# A nanobody against a bacterial cold-shock domain, step by step

The target is a CSD (cold-shock) domain-containing protein from Bacteria, a small fold best known for binding single-stranded nucleic acids. The binder is a nanobody of 121 residues.

Target sequence: MSNQVIGTVKWFNEAKGFGFISQANGNDLFVHFRNILGDGFKKLIEGDQVSFTVGKGPKGLQAENVTTI

Starting nanobody: QVQLVESGGGLVQAGGSLRLSCAASGFTFSEEFMHWYRQAPGKEREWVAAIDPSGGSTHYADSVKGRFTISRDNAKNTVYLQMNSLKPEDTAVYYCNVLIVLSDDDDEDYWGQGTQVTVSS

Residues are numbered sequentially along each chain, not by an antibody scheme. All structures and binding effects described here are computed; nothing was measured in the laboratory.

The site on the target combines aromatic residues (Trp11, Phe18, Phe20, Phe30, His32, Phe33) with basic ones (Lys10, Lys16, Arg34, Lys59). In the starting model, the binder's CDR1 places Phe33 on Trp11, Asn13, Lys16 and Phe18, while Glu32 forms a salt bridge with Lys16. In CDR3, Leu99 covers Phe18, Phe30 and Lys59, and Asp107 and Asp109 pair with Arg34 and Lys59. Framework Trp47 and CDR2 residues Ala50 and His59 gather around Trp11. Each step below starts from the best design so far.

## 1. Glu31 to Arg and Phe33 to His

This pair of CDR1 mutations brings a predicted loss, and the starting design stays in place. Before the change, Glu31 makes a backbone hydrogen bond to the target's Lys16, and Phe33 lies against Trp11, Asn13, Lys16 and Phe18. The variant's pose is too uncertain to show what replaces these contacts. Histidine is more polar than phenylalanine, which may suit this largely aromatic patch less well.

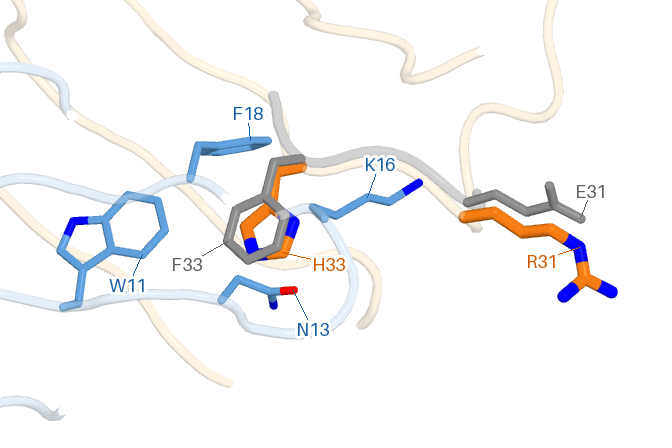
Close-up of Phe33 to His and Glu31 to Arg, with the old side chains gray, the new ones orange and target residues Trp11, Asn13, Lys16 and Phe18 blue. These views use one predicted model apiece and draw its polar contacts as dashes; the description keeps to bonds found in a majority of the models.

## 2. Leu99 to Val and Asp105 to Trp

Predicted affinity falls sharply with these two CDR3 mutations, so neither is kept. Leu99 starts out packed on the target's Phe18, Phe30 and Lys59, while Asp105 offers a backbone hydrogen bond to Arg34. No new contacts can be read with confidence. Valine is smaller than leucine and may fill the space beside the two phenylalanines less completely; the part played by Trp105 cannot be separated.

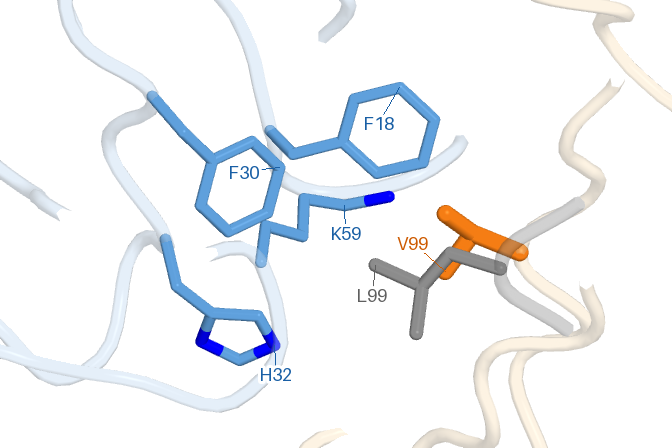
Close-up of Leu99 to Val, with target residues Phe18, Phe30, His32 and Lys59.

## 3. Phe33 to Pro and Asp109 to Leu

The variant is far inferior by the score, and the starting design remains the best so far. Phe33 is the CDR1 residue resting on Trp11 and Phe18; Asp109, late in CDR3, forms a salt bridge with the target's Lys59. The model does not settle on a dependable pose for the variant. One likely cost is electrostatic, since leucine has no negative charge to offer Lys59.

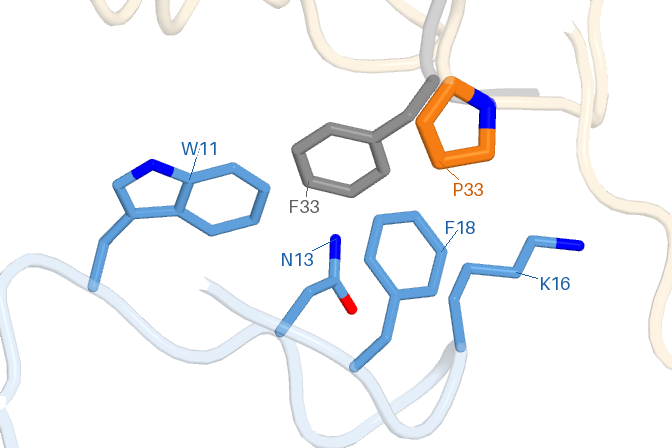
Close-up of Phe33 to Pro, with target residues Trp11, Asn13, Lys16 and Phe18.

## 4. Glu32 to Leu and Leu99 to His

In silico, this variant underperforms the best design so far by a wide margin and is dropped. The original Glu32 in CDR1 has a salt bridge with the target's Lys16, and Leu99 in CDR3 sits on Phe18, Phe30 and Lys59. What the new side chains do is unclear from the model. Leucine cannot answer the charge of Lys16, which probably contributes to the loss.

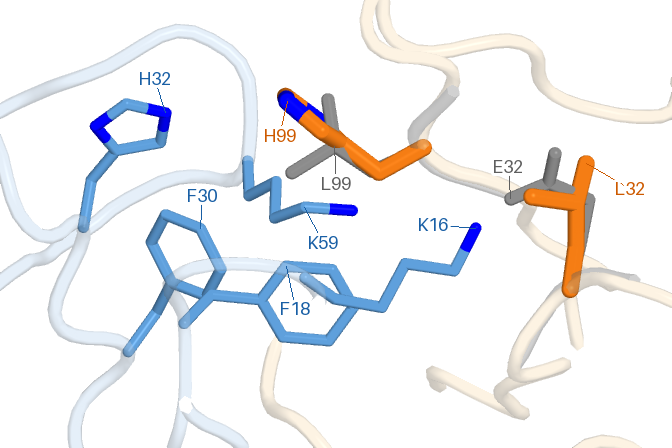
Close-up of Leu99 to His and Glu32 to Leu, the variant laid onto the earlier design's pose, with target residues Lys16, Phe18, Phe30, His32 and Lys59.

## 5. Glu32 to Arg and Asp104 to Asn

The predicted effect is strongly negative, and the design is unchanged. Glu32 again gives up its salt bridge with Lys16, while Asp104 in CDR3 has only a marginal contact with the target's Arg34 to begin with. The new pose cannot be trusted in detail. Arginine at position 32 would bring a positive charge toward a lysine, so repulsion is a plausible cause.

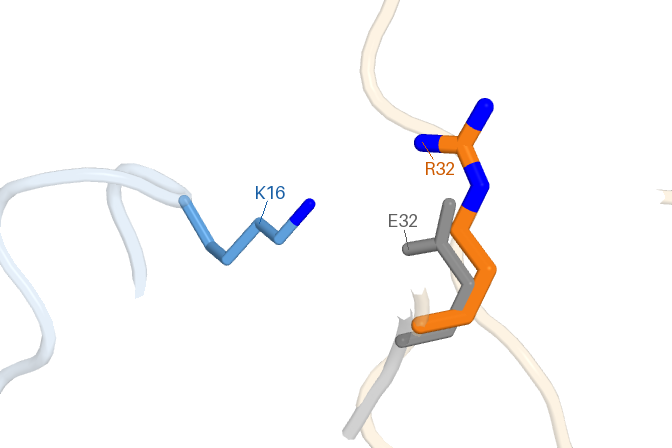
Close-up of Glu32 to Arg, with target residue Lys16.

## 6. Ala50 to Leu and Asn97 to Asp

Together these mutations give a predicted loss, and both are set aside. In CDR2, Ala50 touches the target's Trp11; Leu50 reaches Phe20 as well. In CDR3, the hydrogen bond from Asn97 to Lys59 becomes a salt bridge from Asp97. Nearby, His35 moves off Trp11 onto Phe18 and Phe20, His59 gains a hydrogen bond to Trp11, and Trp47 loses its packing there. The larger leucine may crowd its neighbours, but the local gains make the result hard to explain.

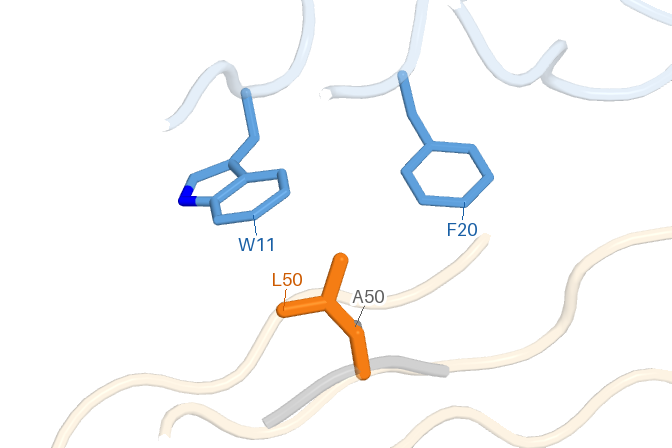
Close-up of Ala50 to Leu, with target residues Trp11 and Phe20.

## 7. Asn97 to Tyr and Asp107 to Glu

Predicted affinity drops heavily, and the starting design is retained. These CDR3 residues begin with a hydrogen bond from Asn97 to the target's Lys59, and from Asp107 a hydrogen bond to His32 plus a salt bridge with Arg34. The variant's contacts cannot be resolved reliably. Glu107 keeps the negative charge, so the much bulkier Tyr97 or the longer acid may be at fault.

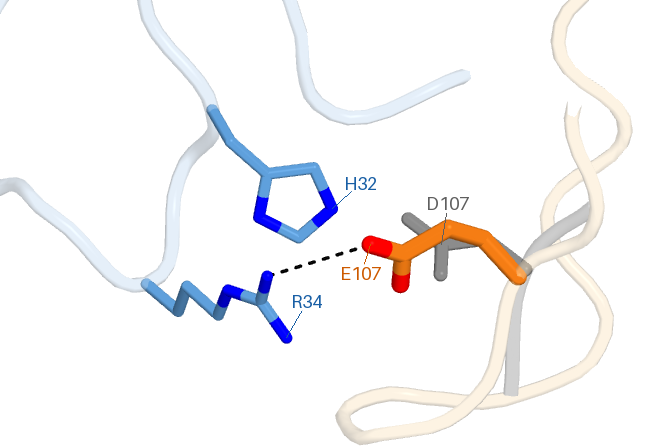
Close-up of Asp107 to Glu, with target residues His32 and Arg34.

## 8. His35 to Ile and Val101 to Thr

This variant outperforms its parent in silico and becomes the best design so far, carrying both mutations forward. His35, in CDR1, packs on the target's Trp11; Ile35 packs on Phe18 instead. Val101, in CDR3, leaves Phe18, and Thr101 finds no lasting contact. Framework Tyr37 gains Phe20, while Leu99 lets go of Lys59. An apolar isoleucine plausibly suits Phe18, though the two mutations are not tested apart.

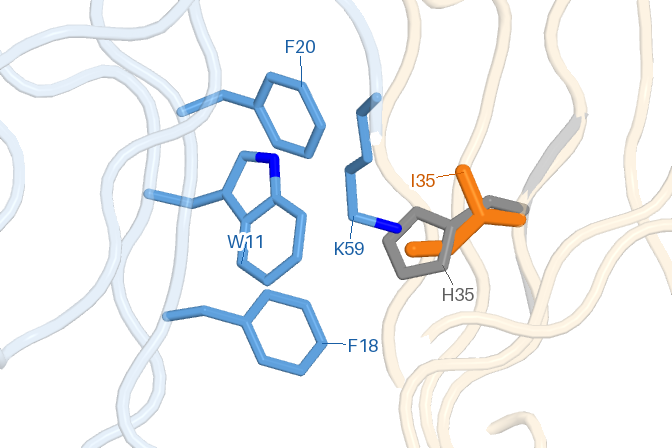
Close-up of His35 to Ile, with target residues Trp11, Phe18, Phe20 and Lys59.

## 9. Thr101 to Val and Asp109 to Asn

Restoring valine at 101 while changing Asp109 is predicted to weaken binding, so Thr101 and Asp109 stay. Val101 makes only a marginal contact with the target's Lys16. Asn109 still packs on Pro58 and Lys59, but a hydrogen bond to Lys59 replaces the salt bridge. Losing the negative charge there is a reasonable explanation.

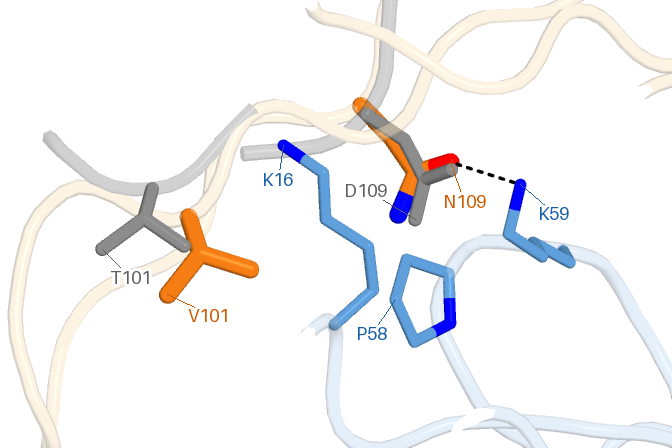
Close-up of Asp109 to Asn and Thr101 to Val, with target residues Lys16, Pro58 and Lys59.

## 10. Glu31 to Lys and Phe33 to Glu

By the score this CDR1 pair is inferior, and the best design so far stands. Residue 31 has little contact with the target's Lys16 before or after. Glu33 keeps Trp11 and Phe18 and gains a hydrogen bond to Asn13, but no longer packs on Asn13 or Lys16. A charged side chain is probably a poor match for the aromatic surface.

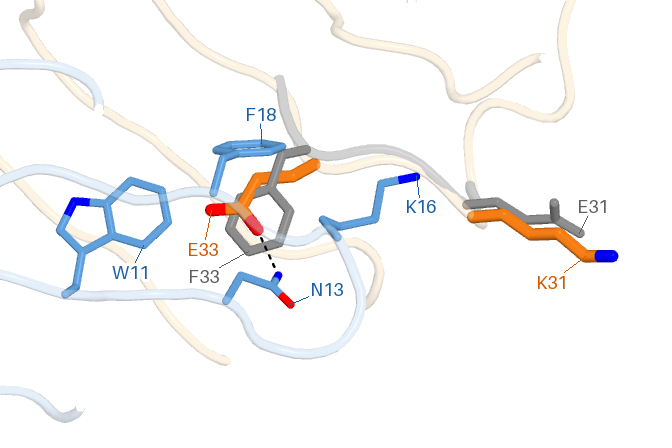
Close-up of Phe33 to Glu and Glu31 to Lys, with target residues Trp11, Asn13, Lys16 and Phe18.

## 11. Phe33 to Trp and Asn97 to Ser

A predicted loss follows, and neither mutation is adopted. Trp33 covers the same target residues as Phe33: Trp11, Asn13, Lys16 and Phe18. Ser97 likewise preserves the hydrogen bond to Lys59. The contacts therefore do not explain the result.

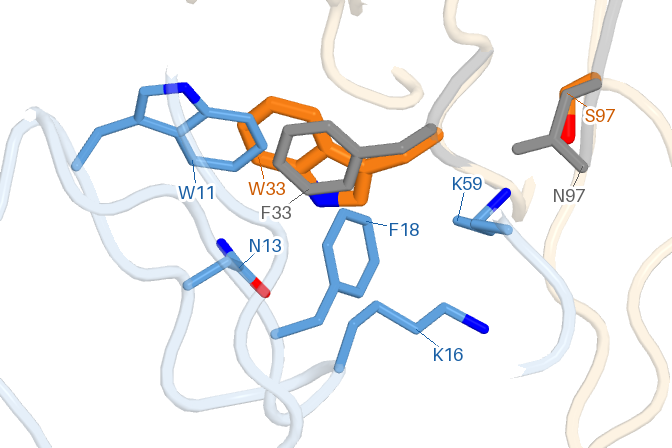
Close-up of Phe33 to Trp and Asn97 to Ser, with target residues Trp11, Asn13, Lys16, Phe18 and Lys59.

## 12. Asp106 to Glu and Asp109 to Met

The predicted loss is large, leaving the best design so far as it was. Residue 106 makes only slight contact with the target's Arg34 in either form. Met109 packs on Phe30 and Lys59, but gives up Pro58 and the salt bridge with Lys59. The missing charge is the likelier cost.

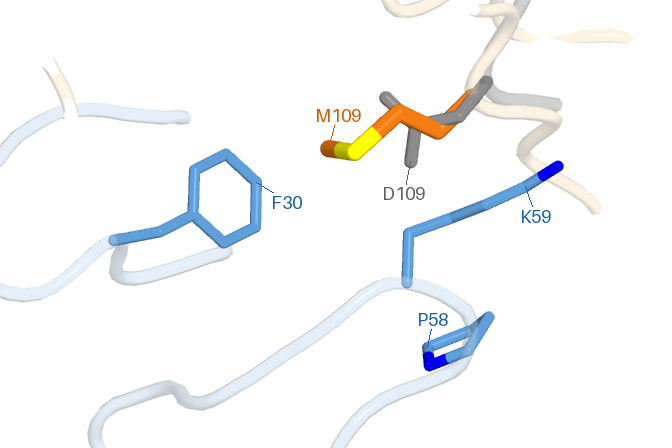
Close-up of Asp109 to Met, with target residues Phe30, Pro58 and Lys59.

## 13. Asp107 to Ser and Asp109 to Glu

Predicted affinity falls, and both aspartates remain. Glu109 preserves the packing on the target's Pro58 and Lys59 as well as the salt bridge. Ser107, by contrast, loses the hydrogen bond to His32 and keeps only a faint contact. That lost polar contact may account for the result, although the mutations arrive together.

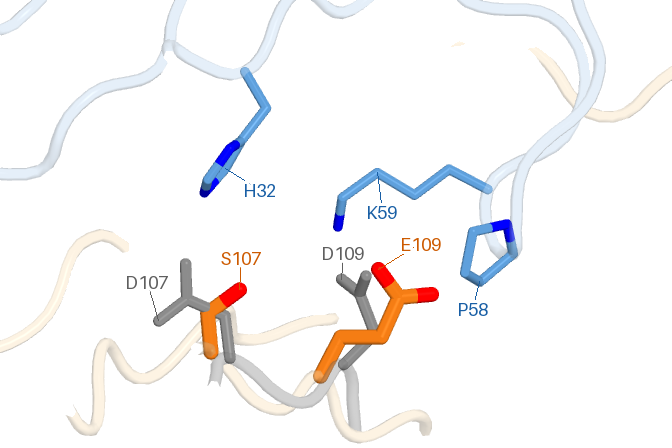
Close-up of Asp109 to Glu and Asp107 to Ser, with target residues His32, Pro58 and Lys59.

## 14. Phe33 to Val and Asp104 to Phe

The predicted effect is positive, and this variant becomes the new best design so far. In CDR1, Val33 keeps the target's Asn13, Lys16 and Phe18 but gives up Trp11. In CDR3, Phe104 gains a backbone hydrogen bond to Arg34, where Asp104 had no lasting contact. Trp47 also gains a hydrogen bond to Asp28, while Ile35, Glu44 and Glu46 lose packing. The new hydrogen bonds may outweigh those losses, but neither mutation can claim the gain alone.

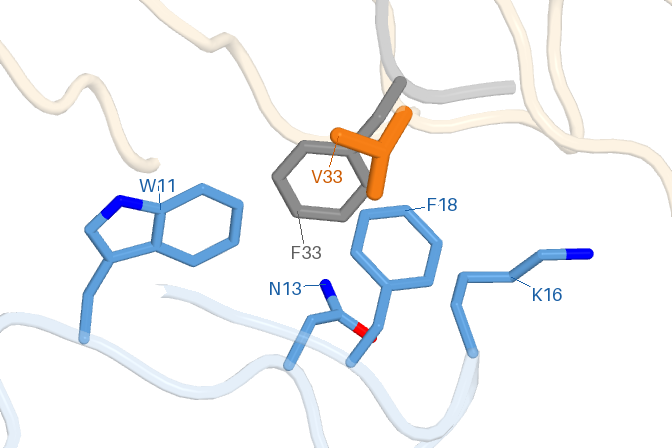
Close-up of Phe33 to Val, with target residues Trp11, Asn13, Lys16 and Phe18.

## 15. Ser57 to Glu and Ser103 to Leu

The score barely distinguishes this variant from its parent, and the mutations are not carried forward. Residue 57, in CDR2, has no lasting target contact in either form. In CDR3, Leu103 takes up a backbone hydrogen bond to the target's Arg34 while Phe104 loses its own. Ile35 regains Phe18, and Thr101 packs on Lys16 and hydrogen-bonds to its backbone. The exchange at Arg34 may partly explain the flat result.

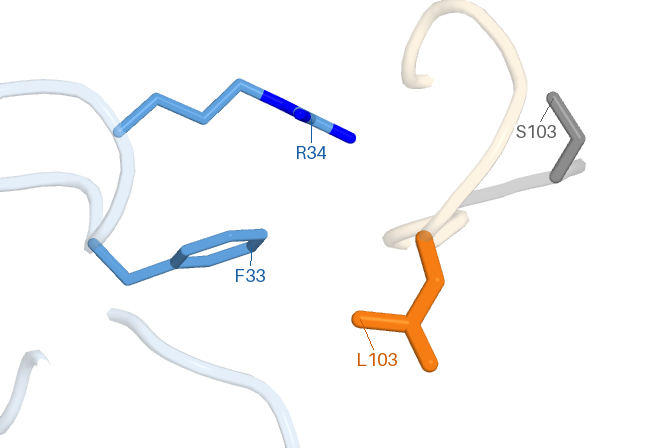
Close-up of Ser103 to Leu, the old binder laid onto the new pose, with target residues Phe33 and Arg34.

## 16. His59 to Ile and Phe104 to Tyr

This combination is far worse by prediction and is discarded. In CDR2, Ile59 still packs on the target's Trp11 and adds Lys10. In CDR3, Tyr104 retains the backbone hydrogen bond to Arg34 and adds packing on Phe33. Elsewhere, Val33, Ile35 and Ser57 gain contacts, but Trp47 loses both Trp11 and Asp28, and Ala50 loses Trp11. Those losses around Trp11 may be what costs the design.

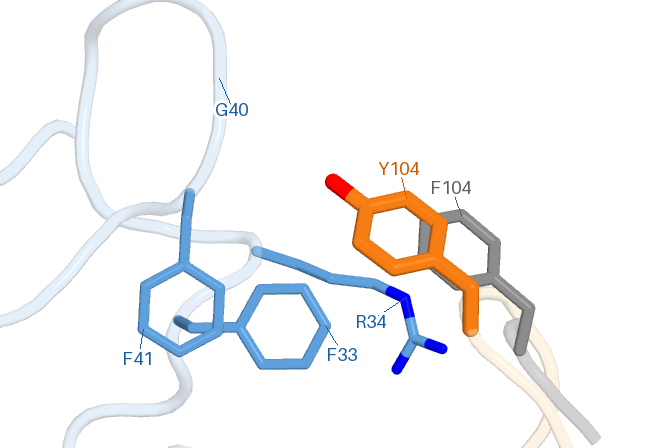
Close-up of Phe104 to Tyr, with target residues Phe33, Arg34, Gly40 and Phe41.

## 17. Leu102 to Phe and Ser103 to Leu

Here the model predicts a gain, and both mutations enter the best design so far. Phe102 and Leu103 each make a backbone hydrogen bond to the target's Arg34, and Leu103 also packs on Phe33. Thr101 hydrogen-bonds to the backbone of Lys16 and packs on Phe18; Val33 regains Trp11. In exchange, Phe104 loses its hydrogen bond, Asp107 its salt bridge with Arg34, and Trp111 its packing on Lys59. Apolar Leu103 plausibly suits Phe33, but the shares of the two mutations remain unknown.

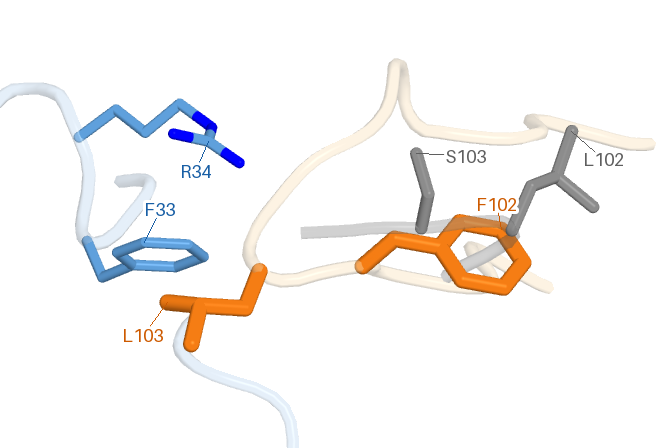
Close-up of Ser103 to Leu and Leu102 to Phe, the old binder laid onto the new pose, with target residues Phe33 and Arg34.

## 18. Leu99 to Pro and Asp107 to Gly

A large predicted loss rules this variant out. Pro99 still touches the target's Phe18 but abandons Phe30 and Lys59. Gly107 loses both the packing and the hydrogen bond to His32, leaving a trace of contact with Pro58. Val33 and Thr101 lose packing too. Glycine has no side chain to replace what aspartate provides, a probable part of the cost.

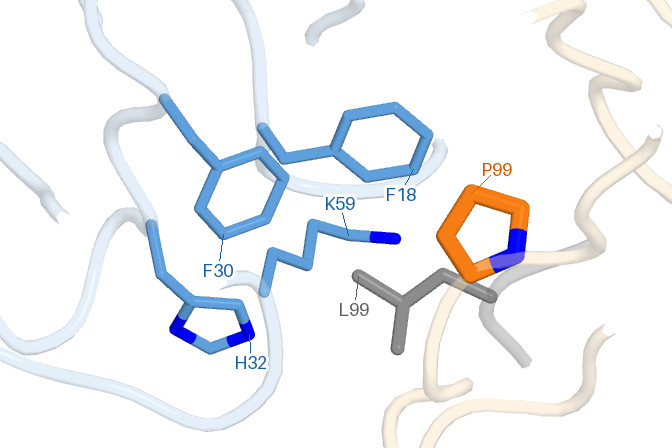
Close-up of Leu99 to Pro, with target residues Phe18, Phe30, His32 and Lys59.

## The design that emerges

The overall best is the design from step 17, with Val33, Ile35, Thr101, Phe102, Leu103 and Phe104. Its predicted gain over the starting nanobody is large, and its modelled interface is confident.

Final nanobody: QVQLVESGGGLVQAGGSLRLSCAASGFTFSEEVMIWYRQAPGKEREWVAAIDPSGGSTHYADSVKGRFTISRDNAKNTVYLQMNSLKPEDTAVYYCNVLITFLFDDDEDYWGQGTQVTVSS

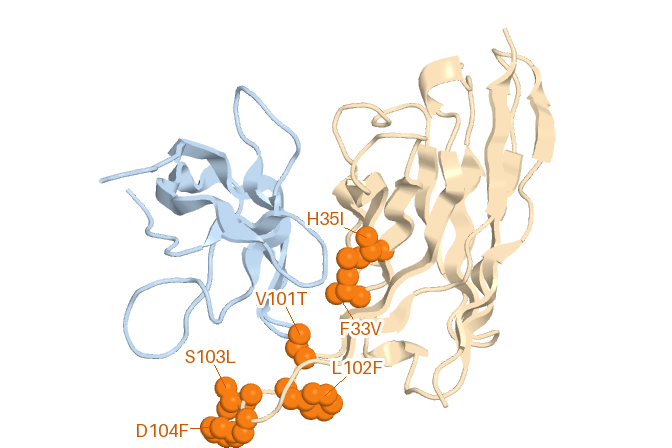
The whole final complex, with the target pale blue, the binder pale orange and the side chains that differ from the start shown as orange spheres.

## What this target wants from a binder

The predictions favor a binder that meets the aromatic surface with well-fitted apolar side chains and the basic residues with acids. In CDR1, Glu32 suits Lys16; both replacements there, one apolar and one basic, accompany large losses. Position 33 favors valine in the final setting, beside Trp11 and Phe18, whereas histidine, proline, glutamate and tryptophan all appear in losing variants. Ile35 belongs to a winning pair, so its own share is uncertain.

Around Trp11, the predictions favor keeping Trp47, Ala50 and His59. Enlarging Ala50 or replacing His59 with isoleucine coincides with a loss, though never as a lone mutation.

In CDR3, Leu99 is best left alone: valine, histidine and proline all accompany large losses. Asn97 supplies a hydrogen bond to Lys59, and none of its three replacements appears in a better design. Asp109 pairs with Lys59, and removing its charge is consistently unfavorable; even glutamate loses, but alongside a change at Asp107. Asp107 itself serves His32, and glutamate, serine and glycine there all come with losses.

Finally, the stretch from 101 to 104 favors threonine followed by Phe, Leu and Phe, which reaches Lys16, Phe18, Phe33 and Arg34. Much of its hold on Arg34 comes through the backbone, so the loop's shape probably matters as much as its side chains. Because every step changes two residues, these are preferences of the model to test one by one, not settled rules.